Designing a minibinder against a tail assembly chaperone

The site on this tail assembly chaperone offers little that is oily. Its largely helical surface mixes positively charged lysines and arginines with polar asparagines and small alanines, so a binder must offer these groups something in exchange for the water it displaces.

Target sequence: MTTETPNEALDLDAWLDGAHRAERSVTLYARADLLADIDQLEAKLRQVVEVPDEDRSYADGPAGADIQQDIDDLYVKLDASKLVVRVTSLEDTEYNEIVEQTKKDLKDEANAAAKKARDEAREKCRRLEITAANDVNAFIRPAANAAAEAVIEREVSIRTIAAATVSPKMSVEQVRKLYSKIGDAQVALLSQAYSRASLEAPQVTVPKSSKPSQAGTGTTSS

Starting binder sequence: SLSEEEKEFLKGYDEELVEIYIKYKESGDIEQFKESIKELFKDSDDWYEYEMILDEFIDFMDEIRR

Co-folded model of the target and the binder:
Amino acid sequence: MTTETPNEALDLDAWLDGAHRAERSVTLYARADLLADIDQLEAKLRQVVEVPDEDRSYADGPAGADIQQDIDDLYVKLDASKLVVRVTSLEDTEYNEIVEQTKKDLKDEANAAAKKARDEAREKCRRLEITAANDVNAFIRPAANAAAEAVIEREVSIRTIAAATVSPKMSVEQVRKLYSKIGDAQVALLSQAYSRASLEAPQVTVPKSSKPSQAGTGTTSS
Amino acid sequence: SLSEEEKEFLKGYDEELVEIYIKYKESGDIEQFKESIKELFKDSDDWYEYEMILDEFIDFMDEIRR
Repeated sequence: MTTETPNEALDLDAWLDGAHRAERSVTLYARADLLADIDQLEAKLRQVVEVPDEDRSYADGPAGADIQQDIDDLYVKLDASKLVVRVTSLEDTEYNEIVEQTKKDLKDEANAAAKKARDEAREKCRRLEITAANDVNAFIRPAANAAAEAVIEREVSIRTIAAATVSPKMSVEQVRKLYSKIGDAQVALLSQAYSRASLEAPQVTVPKSSKPSQAGTGTTSS
Repeated sequence: SLSEEEKEFLKGYDEELVEIYIKYKESGDIEQFKESIKELFKDSDDWYEYEMILDEFIDFMDEIRR
């Protein structure tokens, strides 16, 4: 008996009790440095494959296979270095509390960064011969504000990710260490996953009942 | 009274700050000036504005004194 469950049987409380916020995943790599080595070897492989037979001296058959093996070995190392991070969204009140607490915790650090930026911007004013007090102040204020905001925003991001991560569970200190190790490009991928979990409406596409590798089967409708 | 240089500088500030500066000009009391600015910003969410505004006034006052 196929079940076409009617909506009039919906128990809203049960539905609500089972509801979960959207989650997004991102894959991070501890050894993303290996991608440069792979690219270099792939370029060498193309050169070996494209060498015409007209060379006077010719010693190349095993070189292509050796290069491919080195590439494969690097992909194994790269894959072994992966970490899949699954994040959800935070409620607005939880996020706002992180912001407020971070501003309190890092007041002195943000102020010191703003002061340093003011001092550097003032030196630039002297070099640029900007001398009128209001012009000097207009030059300095954005630099000071940006420096203070950057200190706060980085820590807010760290604390937000620690709170929002479903798996693996990470402390604030572990996320801070992660941020210091993987580089800004991968940090941005993690931040984007959080943003998608928080801000994008779910895009539900029901996959067709399929066997593996359905691509290429006359998918054009008719 | 305020010089033309002081008038131009003070155009960048709200009346409350201008009033605090004028009181400082009359009294010569730099500590009262600092405290008045601190009190003005005591409830501000952007606590670093106090220090930036204070620095701007102190720098200006040092400049006009040579």

The structures and binding effects here are model predictions, and experiments might show otherwise. The binder has 66 residues, so every residue numbered above 100 belongs to the target. Each design is made from the running best, initially the starting binder, and compared with it.

1. Problem: How do F9Y, W47V and I53V together affect binding? Solution: Predicted binding is stronger, and this design becomes the running best. In helix 1, F9 only grazes the target, whereas Y9 rests against A133 and forms a hydrogen bond to N137 and a backbone hydrogen bond to N134. Loop residue 47 keeps K107 but trades A110 and N111 for K103, and Y48 gains contact with A114. Position 53 has no lasting contact either way. This design alone cannot apportion the credit.

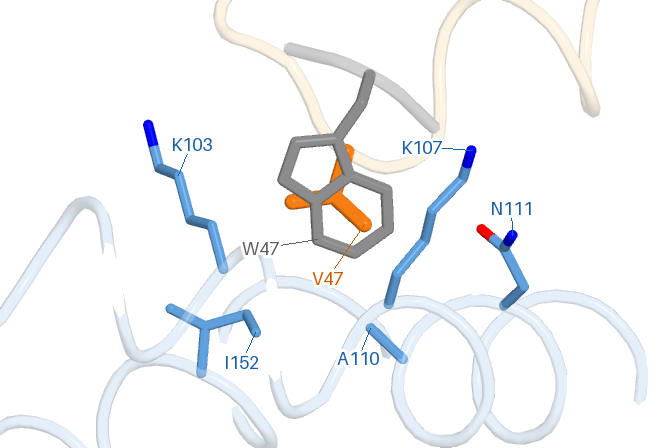
W47V beside target K103, K107, A110 and N111, with the old side chain gray, the new one orange and target residues blue. These views use one predicted model apiece and draw its polar contacts as dashes; a bond that most other predictions lack is treated as absent in the text.

2. Problem: What does E56H do in helix 4? Solution: Predicted affinity decreases sharply. E56 lies against N137 and forms a salt bridge with R141, while the edited binder cannot be placed reliably. Histidine lacks the negative charge, which probably matters opposite arginine.

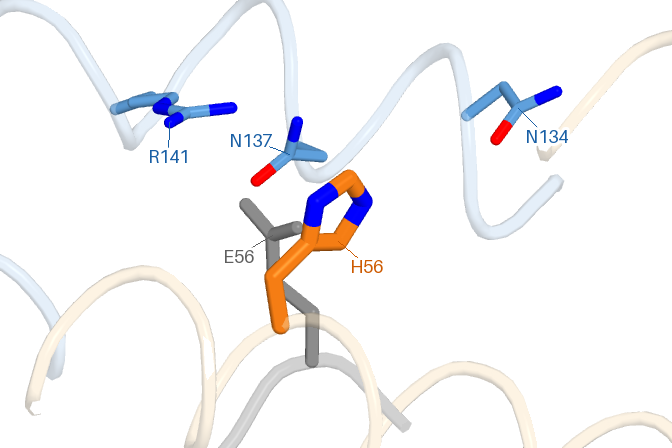
E56H with target N134, N137 and R141.

3. Problem: How does the loop edit Y13Q fare? Solution: Predicted binding is much weaker. Y13 hydrogen-bonds to N137, and with Q13 no dependable binding arrangement emerges. Glutamine can also form hydrogen bonds, so the reach or rigidity of the tyrosine ring may be what counts.

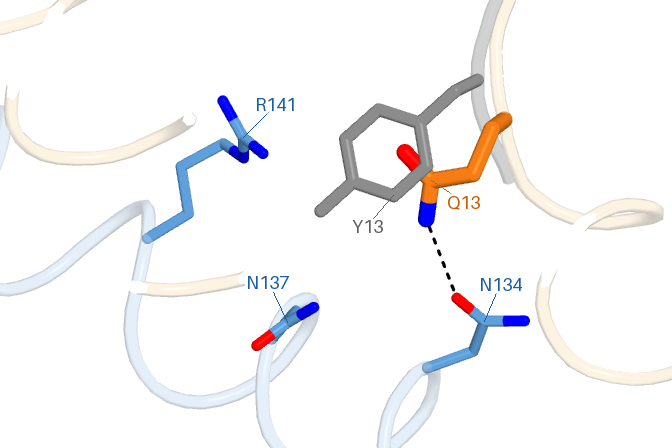
Y13Q near target N134, N137 and R141.

4. Problem: What follows from combining Y13W, M52S and E56Q? Solution: The combination is predicted to impair binding severely. It removes the hydroxyl that bonds to N137, the helix 4 methionine lying against R141 and the charge that pairs with that arginine. The resulting complex is too uncertain to show which loss matters most.

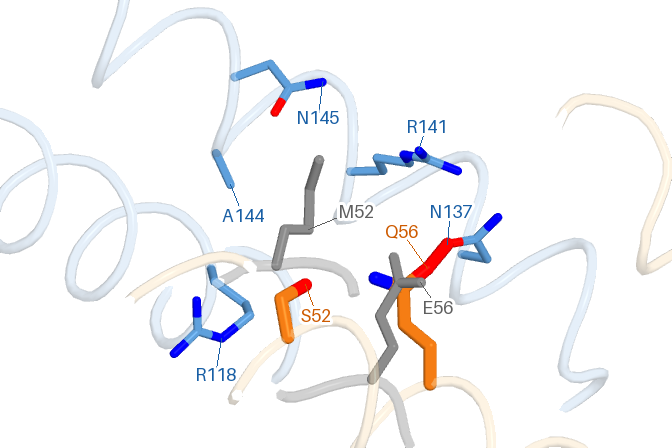
E56Q and M52S with target R118, N137, R141 and N145.

5. Problem: What is the effect of Y9S? Solution: Predicted affinity decreases greatly. Y9 engages A133, N134 and N137, but the serine design has no clear placement. Serine keeps a hydroxyl, yet is probably too short to deliver it to N137 or replace the ring's packing.

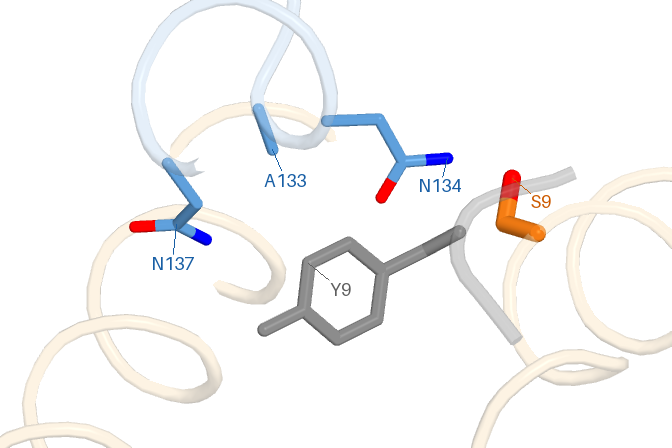
Y9S beside target A133, N134 and N137.

6. Problem: What is the effect of Y48S, early in helix 4? Solution: Predicted affinity increases, and S48 joins the running best. Y48 sits against N111, A114, A144 and A148, whereas serine only brushes N111, A114, N145 and A148. The contacts do not explain why less packing helps.

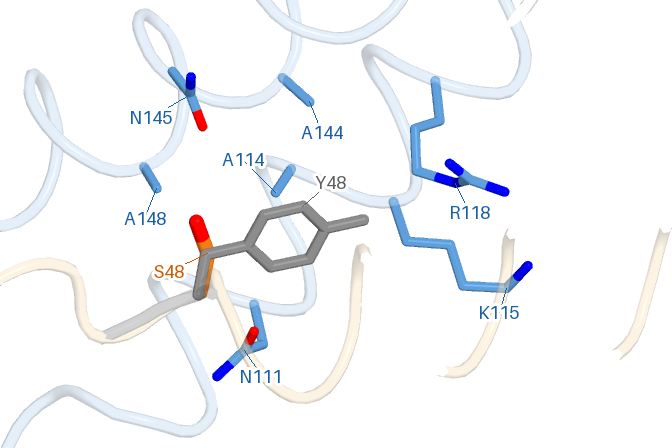
Y48S among target N111, A114, A144, N145 and A148.

7. Problem: How does S48W compare? Solution: Predicted binding is weaker, so serine stays. Tryptophan turns light contact into packing with N145, A148 and E149, plus a hydrogen bond to N145. V47 gains contact with K107, and D55 with R118, but the backbone hydrogen bond between V47 and N111 disappears. In these surroundings, fitting the ring may cost more than it returns.

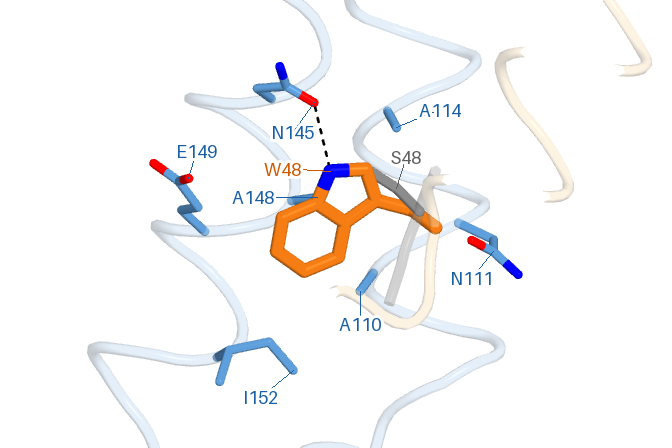
S48W with target N111, N145, A148 and E149.

8. Problem: What happens with Y9F? Solution: This edit is predicted to impair binding. The ring still meets A133 and the backbone bond to N134 survives, but the hydrogen bond to N137 goes. Although D55 gains a salt bridge with R122, the net loss suggests that the tyrosine hydroxyl contributes.

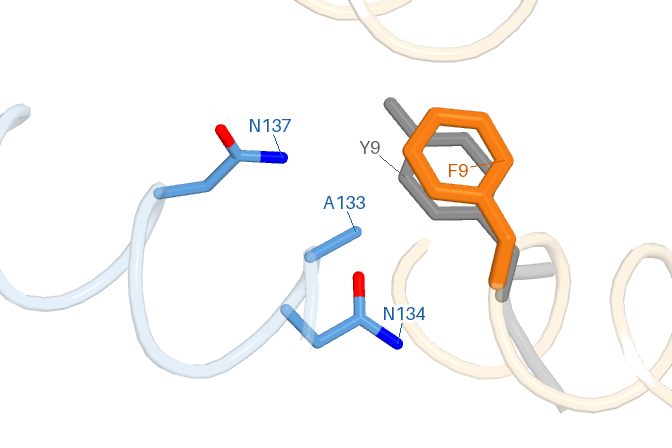
Y9F near target A133, N134 and N137.

9. Problem: How do Y9F, G12N and S48W act together? Solution: Predicted affinity decreases. In helix 1, N12 hydrogen-bonds to N134, which glycine only skims. W48 bonds to N145 and meets A148 and E149, while D46 pairs with K103. However, F9 loses the bonds to N134 and N137, and V47 trades K103 and its N111 bond for K107. The losses apparently outweigh the gains.

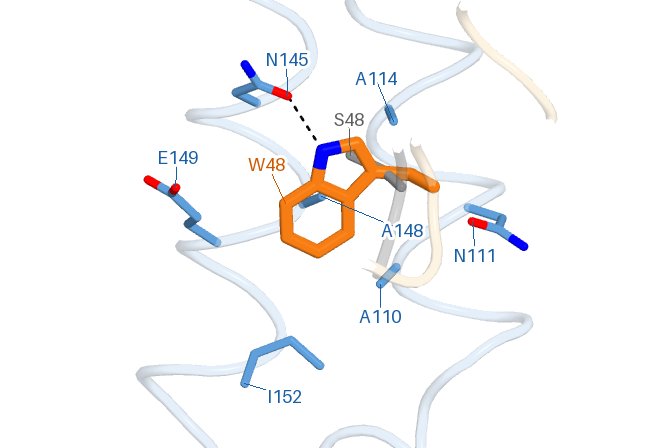
S48W beside target N111, N145, A148 and E149.

10. Problem: What does V53I do in helix 4? Solution: Predicted binding is essentially unchanged, and the running best keeps valine. V53 makes no consistent target contact and isoleucine scarcely reaches R141, which suggests a peripheral position.

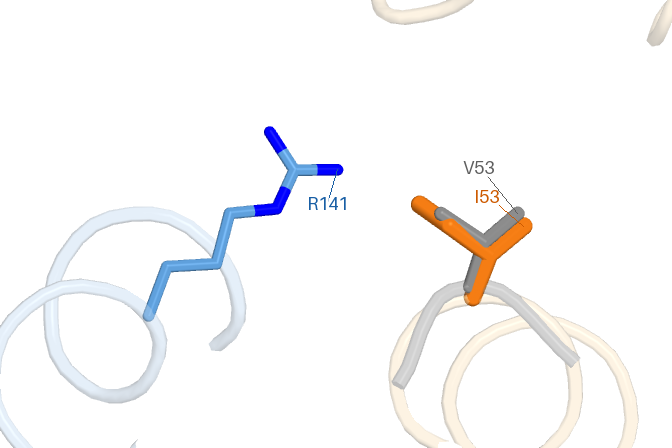
V53I with target R141.

11. Problem: How does M52S fare on its own? Solution: Predicted binding is far weaker. M52 lies against R141, and with serine the binder's position becomes uncertain. So short a side chain probably cannot span the gap to the target helix.

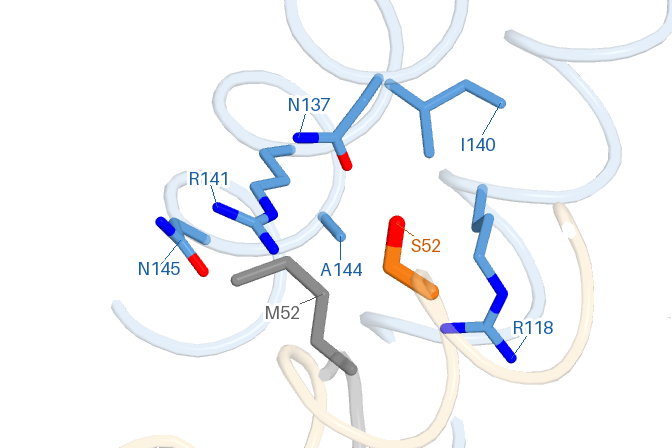
M52S near target N137, R141, A144 and N145.

12. Problem: What results from Y9Q, V47D and D55K? Solution: Predicted affinity decreases steeply. No reliable complex is found once the ring at A133, the valine against K103 and the helix 4 aspartate near R118 are replaced. Lysine may repel R118, but no single edit can be blamed.

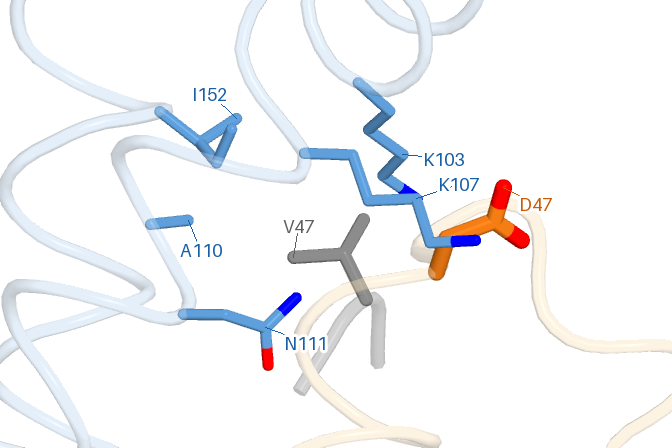
V47D with target K103, K107 and N111.

13. Problem: What do D46E, E51L and D55N do together? Solution: They are predicted to impair binding greatly. Beforehand, loop residue D46 grazes N145, while in helix 4 E51 rests on N111 and D55 lightly touches R118. The new contacts are uncertain. Removing two negative charges opposite a positive surface is a plausible cause.

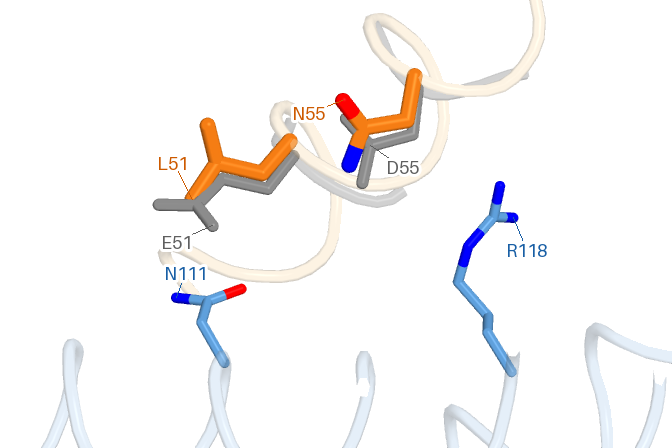
E51L and D55N beside target N111 and R118.

14. Problem: How does V47S change binding? Solution: Predicted binding is much weaker. Valine contacts K103 and has a backbone hydrogen bond to N111. Serine contacts K107 instead and hydrogen-bonds to N111, where S48 adds a backbone bond. Meanwhile, loop residue D45 loses its backbone bond to K103. A nonpolar residue at 47 may help seat this loop.

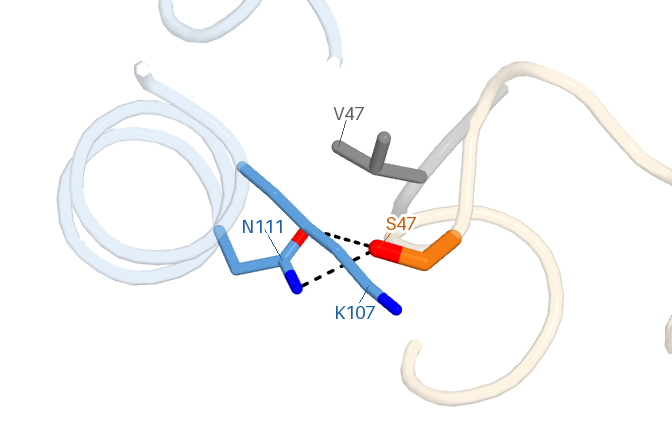
V47S near target K107 and N111.

15. Problem: What follows from D46K, S48W and M52Q? Solution: Predicted affinity increases, and all three edits enter the running best. Position 46 remains marginal. Unlike serine, W48 spreads across A110, N111, A114, N145, A148 and E149. Both W48 and Q52 hydrogen-bond to N145, while methionine's contact with R141 is gone. V47 gains K107 and again loses its N111 bond, but E51 now bonds to N111. Since S48W alone is unfavorable, the ring's value may depend on its neighbors, though their contributions are not isolated.

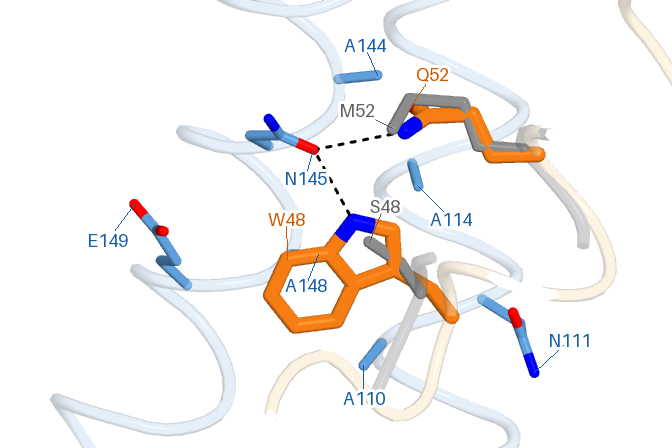
S48W and M52Q among target N111, A114, N145, A148 and E149.

16. Problem: What does E63K do near the end of helix 4? Solution: It is predicted to improve binding and is carried forward. E63 only brushes T131 and A133, whereas K63 hydrogen-bonds to the backbone of T131 in a target loop. Lysine can donate a hydrogen bond to a backbone carbonyl, as charged glutamate cannot, which probably explains the gain.

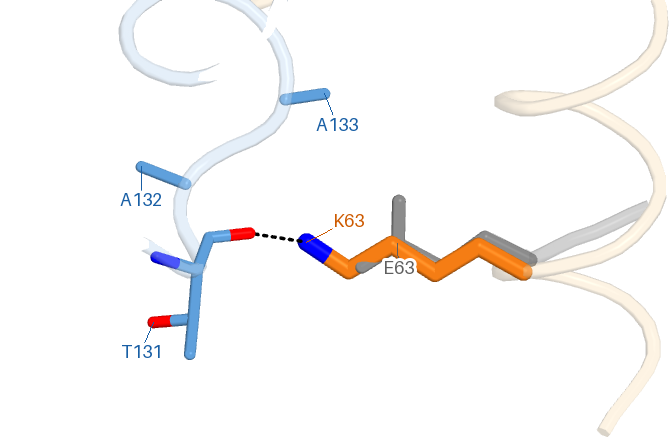
E63K with target T131, A132 and A133.

17. Problem: How do G12E, D55P and D59E fare together? Solution: Predicted affinity decreases sharply. In the running best, G12 skims N134, and D55 and D59 form salt bridges with R118 and R122 respectively. The edited binder has no trustworthy placement. Proline may distort helix 4 as well as remove a charge, but the other edits could contribute.

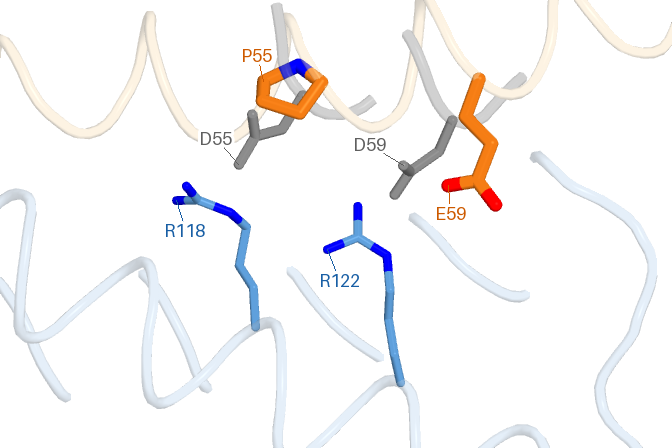
D55P and D59E beside target R118 and R122.

18. Problem: What happens with Y9D? Solution: Predicted binding is far weaker. Tyrosine's contacts with A133, N134 and N137 give way to an ill-defined complex. Like serine, aspartate probably lacks the reach and packing surface this position needs.

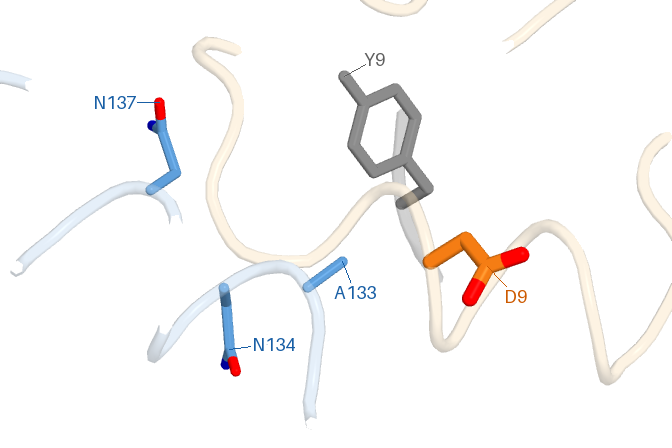
Y9D near target A133, N134 and N137.

The overall best is design 16, whose predicted binding is much stronger than the starting binder's and whose interface is confidently modelled. Relative to the start, it carries F9Y, D46K, W47V, Y48W, M52Q, I53V and E63K.

Final sequence: SLSEEEKEYLKGYDEELVEIYIKYKESGDIEQFKESIKELFKDSDKVWEYEQVLDEFIDFMDKIRR

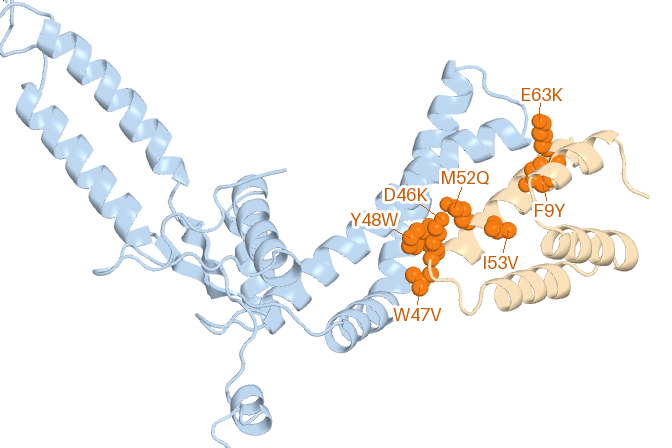
The final complex, with the target pale blue, the binder pale orange and side chains that differ from the start as orange spheres.

Against this target, the predictions favor tyrosines at binder positions 9 and 13, both reaching N137, with backbone hydrogen bonds linking E8 and Y9 to N134. They favor an acidic face on helix 4, where D55, E56 and D59 meet R118, R141 and R122 respectively, although only E56 is tested alone. Lysine at 63 suits the backbone of T131, and nonpolar valine at 47 suits K103 and K107. W48 and Q52 at N145 are favored as a set with K46, with E51 engaging N111 nearby, while beside D46 and M52, serine is preferred at 48. Position 53 accepts valine or isoleucine.

The predictions argue against short polar residues at 9, 47 and 52, glutamine at 13, loss of the negative charge at 56 and, less certainly, proline within helix 4. They also caution against adding contacts at the expense of hydrogen bonds already in place.